Scientist: The target is shikimate kinase from Paenibacillus oryzisoli, with this sequence: MNIVLIGMSGAGKSTLGVLLAKALGMDFVDTDIVIQKREGKLLQEIIDHDGIERFLAIEESTVSELQLKDCVISTGGSVIYSDKAMNILQQHGQIIYLHVPYEEIQRRLINVTTRGIVIKKGNTLKDVYEERVPLYTKFSDITIDCSNKDIEQCISEMIKKVQGRH

The starting minibinder is: NEEDEEFVRSIVRQIKPLIDQMSETDDLAEMIRLDKQVDELLKNATLRQRRKIWRRLAKYILGKGDRFLSRLIYVVFFVNN

The predicted pose of the binder on its target:
Amino acid sequence: MNIVLIGMSGAGKSTLGVLLAKALGMDFVDTDIVIQKREGKLLQEIIDHDGIERFLAIEESTVSELQLKDCVISTGGSVIYSDKAMNILQQHGQIIYLHVPYEEIQRRLINVTTRGIVIKKGNTLKDVYEERVPLYTKFSDITIDCSNKDIEQCISEMIKKVQGRH
Amino acid sequence: NEEDEEFVRSIVRQIKPLIDQMSETDDLAEMIRLDKQVDELLKNATLRQRRKIWRRLAKYILGKGDRFLSRLIYVVFFVNN
């Protein structure tokens, strides 16, 4: 069974994901890195040159073609726009939503280099956040808020909730 | 228990120098080799011991900075792929 991390860019999916995988003795996959290897391009290059709809199609096909077991999977923030991808991930794993309040996401993205945020013309980061939170909630089996917690506390909470669920 | 805590402390002490070496090298192949040595030290750890070890190491790894974290994420993915 896999453990799948979903949430906004800046939520800490890859950092928490790799450390969670190490703590559980599981493999780790970052779907954004898989996309970049397959396409030979950075995510932002794909979005800028090929457009958002093409990027979402690549993300959907990449995630849908993964055949992973006993793996911690860090996903891109837009993966929840694909019902197909999310259904496959749900069939083979538990979905953890790493929830972070909007104000914290905004602060993190200002102060950290980010890769490929899908924002449609005319939308703000807040618009994207408000649109996505219901989708993250809809698809998640577990919601964890790691704002204002140290990483040790976050990892311990994730392990406890995954092992306590059926 | 005390045997568990002594094992955990011993393994953490042995892993920290490997993390230091990983943070200091620019050579990806060297980072992969060092990560395999970390995994070898953990091969006989129970899941409980492994969780305790990584809880202590998480803080140490974060202290190395964002550049190291990004490289570690890439190495862990590359080795498993």
């Amino acid at each position: 069974m896999n453990i799948v991390l979903i949430g906004m860019s800046g939520a800490g999916k890859s950092t928490l994901g790799v450390l969670l995988a190490k703590a559980l003795g599981m493999d780790f996959v970052d779907t954004d890195i898989v996309i970049q290897k397959r396409e030979g391009k950075l995510l932002q290059e794909i979005i800028d040159h090929d457009g958002i709809e093409r990027f979402l199609a690549i993300e959907e096909s990449t995630v849908s073609e993964l055949q992973l077991k006993d793996c911690v999977i860090s996903t891109g923030g837009s993966v929840i726009y694909s019902d197909k991808a999310m259904n496959i991930l749900q069939q083979h794993g538990q979905i953890i939503y790493l929830h972070v309040p909007y104000e914290e996401i905004q602060r993190r993205l200002i102060n950290v280099t980010t890769r490929g945020i899908v924002i449609k013309k005319g939308n703000t980061l807040k618009d994207v956040y408000e649109e996505r939170v219901p989708l993250y909630t809809k698809f998640s089996d577990i919601t964890i808020d790691c704002s204002n917690k140290d990483i040790e506390q976050c990892i311990s909470e994730m392990i406890k909730k995954v092992q306590g669920r059926h | 228990n005390e045997e568990d805590e002594e094992f955990v402390r011993s393994i953490v002490r042995q892993i920290k120098p490997l993390i230091d070496q990983m943070s200091e090298t620019d050579d990806l192949a060297e980072m992969i080799r060092l990560d395999k040595q970390v995994d070898e030290l953990l091969k006989n750890a129970t899941l409980r011991q492994r969780r305790k070890i990584w809880r202590r190491l998480a803080k140490y790894i974060l202290g190395k900075g964002d550049r190291f974290l990004s490289r570690l994420i890439y190495v862990v993915f590359f080795v498993n792929n």

Colleague: Every structure and effect on binding here is computed, a presumably reasonable guess rather than a measurement.

Scientist: What does the first trial, D39N in the binder, do?

Colleague: It is predicted to be deleterious. D39, in helix 2, forms a salt bridge with the target's K22, and the variant cannot be placed reliably on the target. Asparagine keeps the shape but drops the charge, which suggests the charge matters.

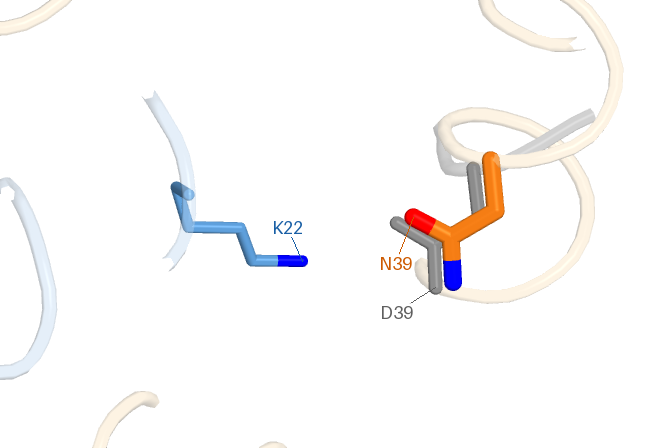
D39N near the target's K22, with the old side chain gray, the new one orange and target residues blue. Throughout, dashed lines are the polar contacts of just the one model drawn; the description keeps to bonds found in a majority of the models.

Scientist: What about K59R, in helix 3?

Colleague: Predicted binding is unchanged. K59 has no lasting contact, whereas arginine forms a salt bridge with the target's D150, and the binder's F78 meets the target's K37. The additions bring no clear gain, so the starting design remains the incumbent.

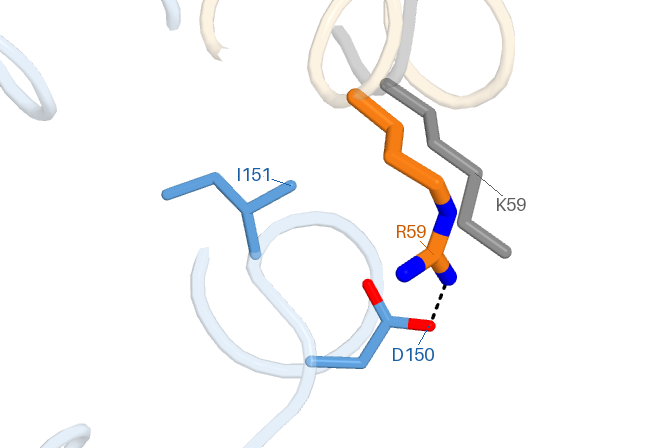
K59R with the target's D150 and I151.

Scientist: And I61M, in the same helix?

Colleague: That variant is predicted to bind worse. I61 rests against the target's L19, and with methionine the binding arrangement becomes uncertain. A branched, less flexible side chain may suit this hydrophobic spot better.

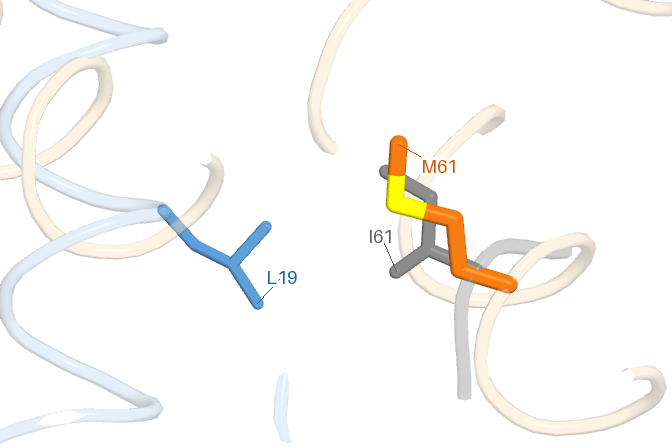
I61M laid onto the earlier pose, beside the target's L19.

Scientist: How do L47W/R50V fare together?

Colleague: The calculation disfavors them. In helix 3, L47 touches the target's L24, while R50 hydrogen-bonds to the backbone of the target's K22 and lies along its A23 and G25. Valine cannot make that bond and tryptophan adds bulk, but no dependable complex emerges, and the blame cannot be divided.

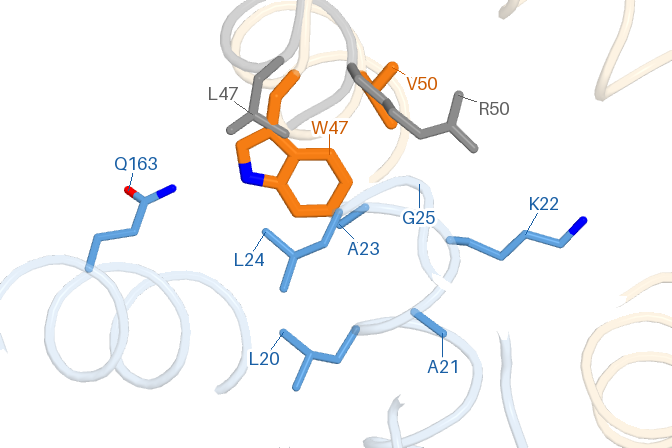
L47W/R50V laid onto the earlier pose, near target residues including K22, A23, L24 and G25.

Scientist: What if R51E reverses a charge in helix 3?

Colleague: It is predicted to be beneficial and becomes the incumbent. Glutamate keeps arginine's contact with the target's I159 but loses its hydrogen bond to the target's Q163. The binder's A58 gains the target's I151, while the binder's V76 leaves the target's F28. These shifts do not clearly explain the gain.

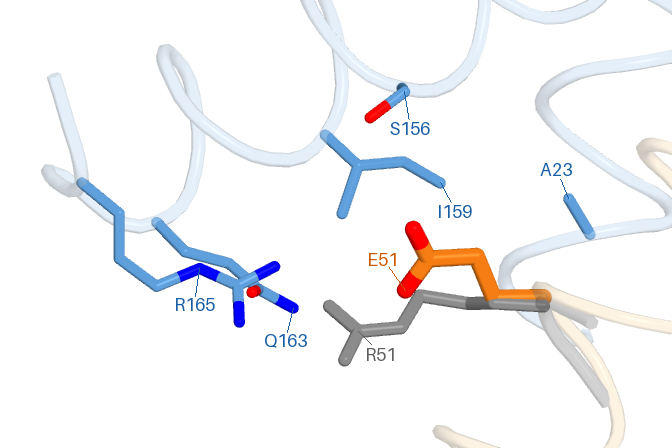
R51E among target residues including S156, I159 and Q163.

Scientist: What comes of Y74R/F77Q, in helix 4?

Colleague: Predicted binding is greatly improved, and both swaps carry forward. Y74 has no stable contact in the R51E design, and arginine only grazes the target's I33. F77 covers the target's V29, I33, V34 and K37. Glutamine keeps V29 and I33 and adds the target's D30, hydrogen-bonding to its backbone. That bond may fix the helix more precisely, though the trial isolates neither swap.

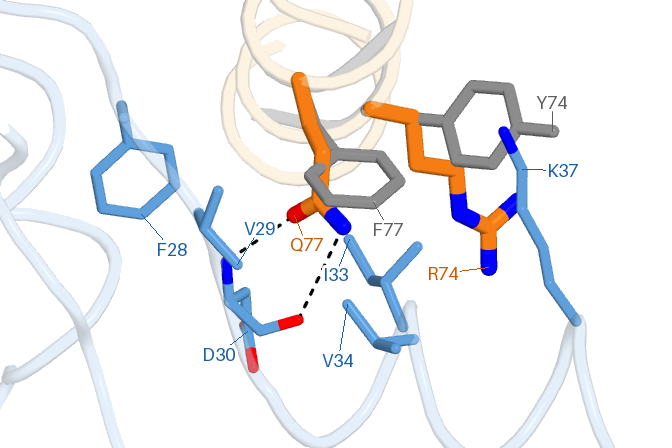
Y74R/F77Q with target residues including V29, D30, I33, V34 and K37.

Scientist: On that incumbent, what does E51Y do?

Colleague: It is expected to be a much weaker binder. Tyrosine keeps the target's I159 and adds a hydrogen bond to its S156, and the binder's W54 bonds to the backbone of the target's K22. However, the binder's R55 loses the target's I155 and S156. The ring may crowd its neighbor out.

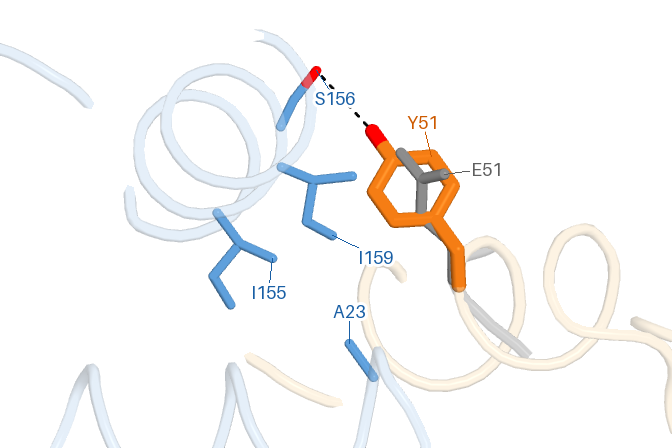
E51Y with the target's A23, I155, S156 and I159.

Scientist: And two lysines, E51K/R55K?

Colleague: The pair is predicted to be neutral and is not kept. K51 still touches the target's I159. Position 55 trades the target's E152, I155 and S156 for I159 as well. A negative charge at 51 therefore seems dispensable, at least alongside K55.

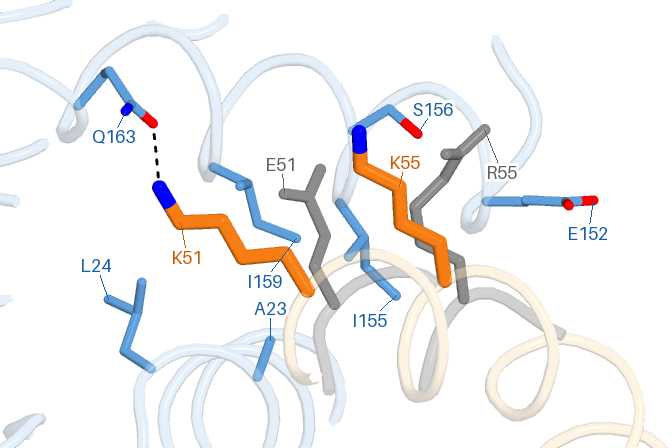
E51K/R55K among target residues including E152, I155, S156 and I159.

Scientist: What happens with W54G?

Colleague: Predicted binding is sharply reduced. W54, in helix 3, lies against the target's K22 and A23, and the glycine variant finds no convincing placement. Glycine removes that broad surface and may also loosen the helix.

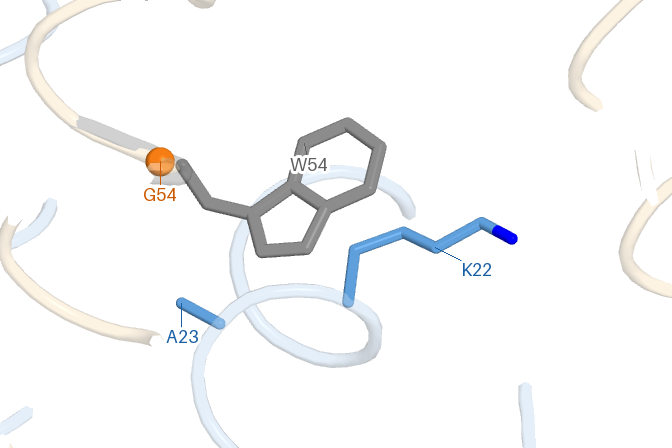
W54G laid onto the earlier pose, beside the target's K22 and A23.

Scientist: How about R50M?

Colleague: It is strongly disfavored by the calculation. Methionine retains the target's A23 but loses its G25 and the hydrogen bond to its K22 backbone. A long side chain is apparently not enough without arginine's hydrogen-bonding tip.

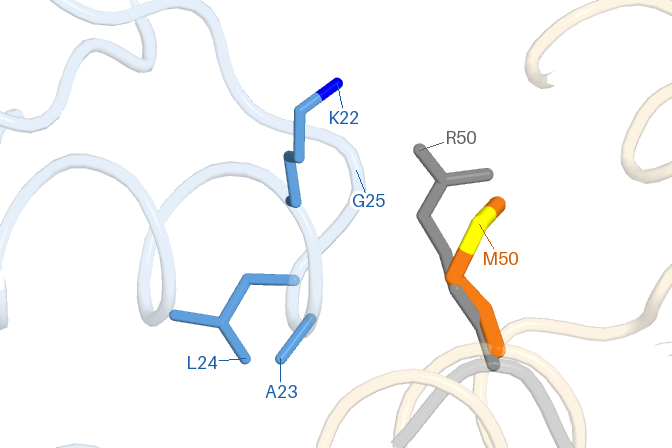
R50M with the target's K22, A23, L24 and G25.

Scientist: Suppose we add hydrophobic residues with E51L/K59F?

Colleague: That design is predicted to bind far worse. Leucine keeps the target's I159. In this incumbent, K59 touches the target's E152 and forms a salt bridge with its D150, whereas phenylalanine merely leans on D150. The binder's R50 trades its packing against the target's A23 and G25 for a bond to the A23 backbone, and the binder's R55 loses the target's I155. A nonpolar ring beside acids seems a poor match, but either swap could be responsible.

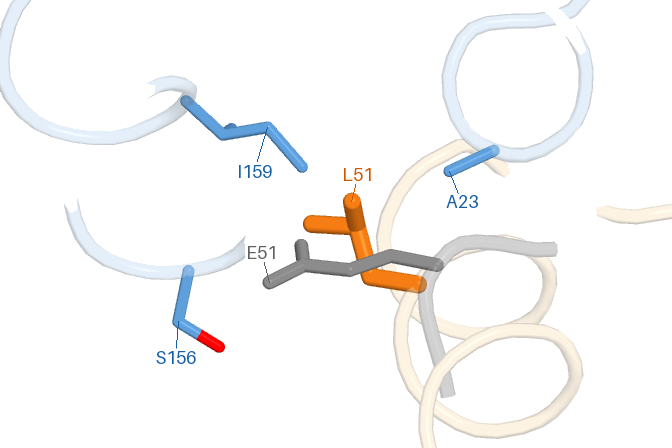
E51L with the target's A23, S156 and I159.

Scientist: What does D39Q give?

Colleague: It is predicted to be strongly deleterious. The salt bridge to the target's K22 dwindles to a glancing contact. Both neutral amides fall short here, which supports a need for negative charge.

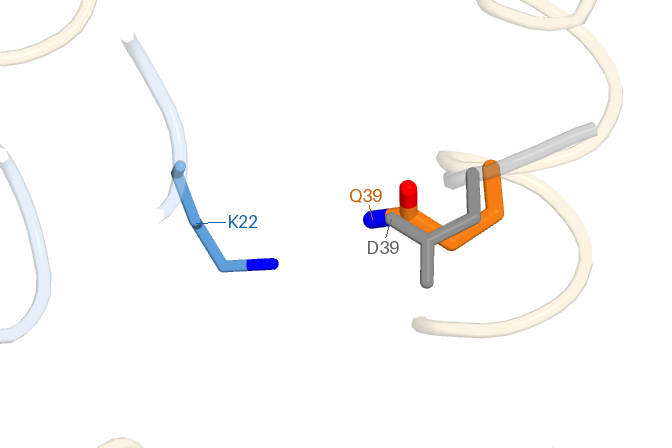
D39Q beside the target's K22.

Scientist: And R50D?

Colleague: Expect a much weaker binder, with no trustworthy placement on the target. Aspartate is short and cannot donate arginine's hydrogen bond to the backbone of the target's K22. Valine and methionine cannot either, so that bond is a plausible common thread.

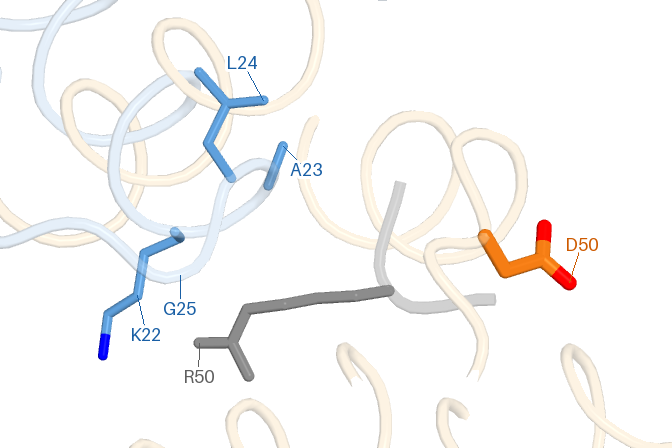
R50D laid onto the earlier pose, near the target's K22, A23, L24 and G25.

Scientist: What is the outcome for R55I?

Colleague: The calculation favors it, making it the new incumbent. Isoleucine keeps arginine's contacts with the target's E152, I155 and S156 and adds its I159, while the binder's E51 gains a hydrogen bond to the target's Q163. A compact hydrophobic side chain probably fits well against the two isoleucines of this target helix.

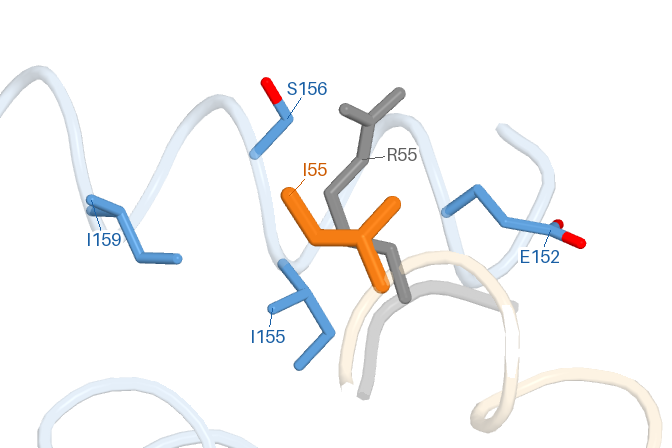
R55I with the target's E152, I155, S156 and I159.

Scientist: What about D35Y, in helix 2?

Colleague: Predicted binding stays about the same, so D35 remains. Tyrosine replaces a salt bridge to the target's K22 with a hydrogen bond and packing, which may offset the costs. The binder's R50 now sits near that lysine's like charge, and the binder's L47 and N80 lose the target's L24 and F28 backbone, respectively.

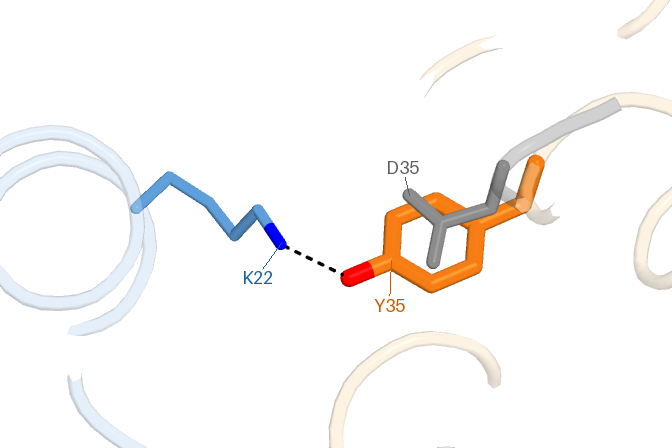
D35Y beside the target's K22.

Scientist: How does K59R behave now that I55 is in place?

Colleague: It is again predicted to be neutral. Lysine here only touches the target's E152, and arginine adds salt bridges to both that residue and the target's D150. Water may compete for these charges, limiting their value. K59 stays.

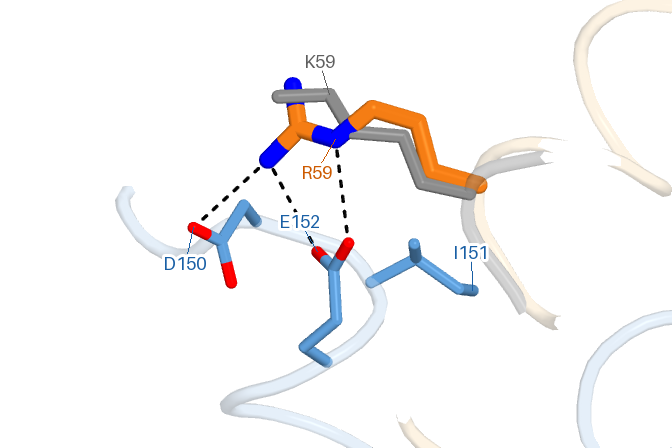
K59R with the target's D150, I151 and E152.

Scientist: And A29D, in helix 2?

Colleague: The calculation shows no real preference, and it is not adopted. Neither side chain makes sustained contact with the target, consistent with a position outside the interface.

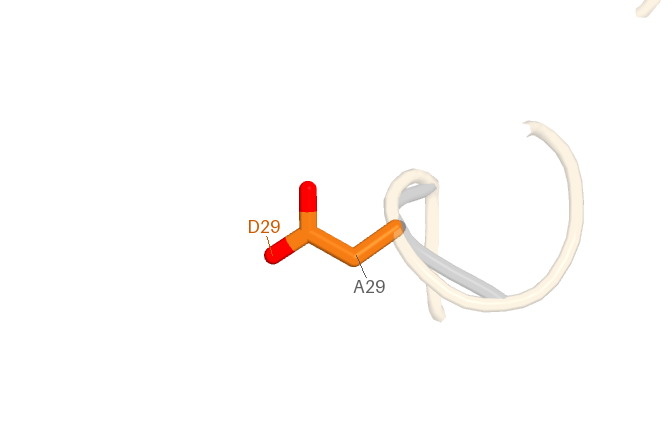
A29D, with no target residue close enough to draw.

Scientist: What does L62V/R74Y do?

Colleague: It is expected to bind about as well as the incumbent, which stands. L62, in helix 3, sits against the target's I151, while the smaller valine only brushes its T15, L19 and I151. Restoring tyrosine at 74 removes a faint contact with the target's I33. This hints that Q77 supplies the earlier gain, though the accompanying L62V prevents a clean test.

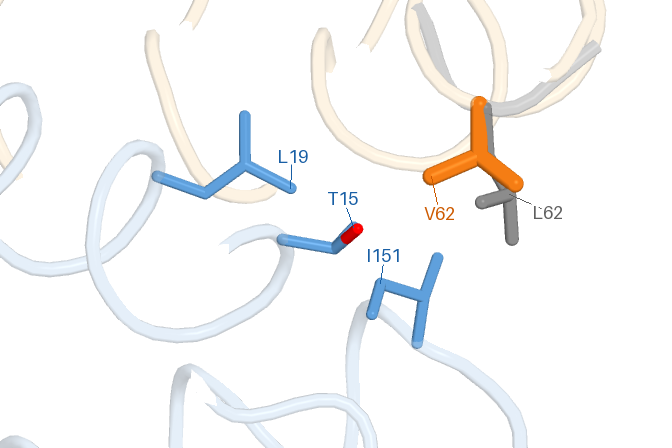
L62V with the target's T15, L19 and I151.

Scientist: Which design is best overall?

Colleague: The one carrying R51E/R55I/Y74R/F77Q, which is predicted to bind far better than the start, with a confidently modelled interface: NEEDEEFVRSIVRQIKPLIDQMSETDDLAEMIRLDKQVDELLKNATLRQREKIWIRLAKYILGKGDRFLSRLIRVVQFVNN

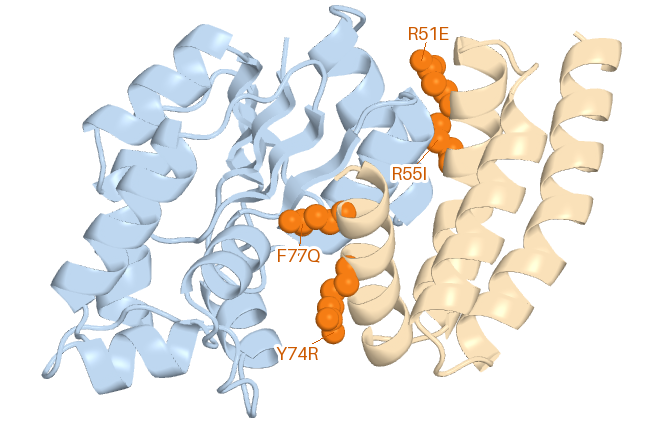
The final complex, with the target pale blue, the binder pale orange and side chains that differ from the start as orange spheres.

Scientist: So what does this target want from a binder?

Colleague: The predictions favor surrounding the target's K22 with an acid at binder position 39, a broad aromatic at 54 and an arginine at 50 to bond to its backbone. Binder position 35 is more forgiving, accepting aspartate or tyrosine.

They also favor branched hydrophobic residues, with the binder's I61 against the target's L19 and the binder's I55 against the target's I155 and I159. Glutamate suits binder position 51. In helix 4, they favor the Y74R/F77Q pair, with glutamine bonding to the backbone of the target's D30. The binder's L69, I73, V76 and N80 extend that side of the interface, but are untested.

The predictions argue against neutral amides at binder position 39, replacing R50, tyrosine at 51, glycine at 54, methionine at 61 and the E51L/K59F pair. Extra salt bridges from position 59 bring no predicted gain, so an added contact does not by itself make a better design.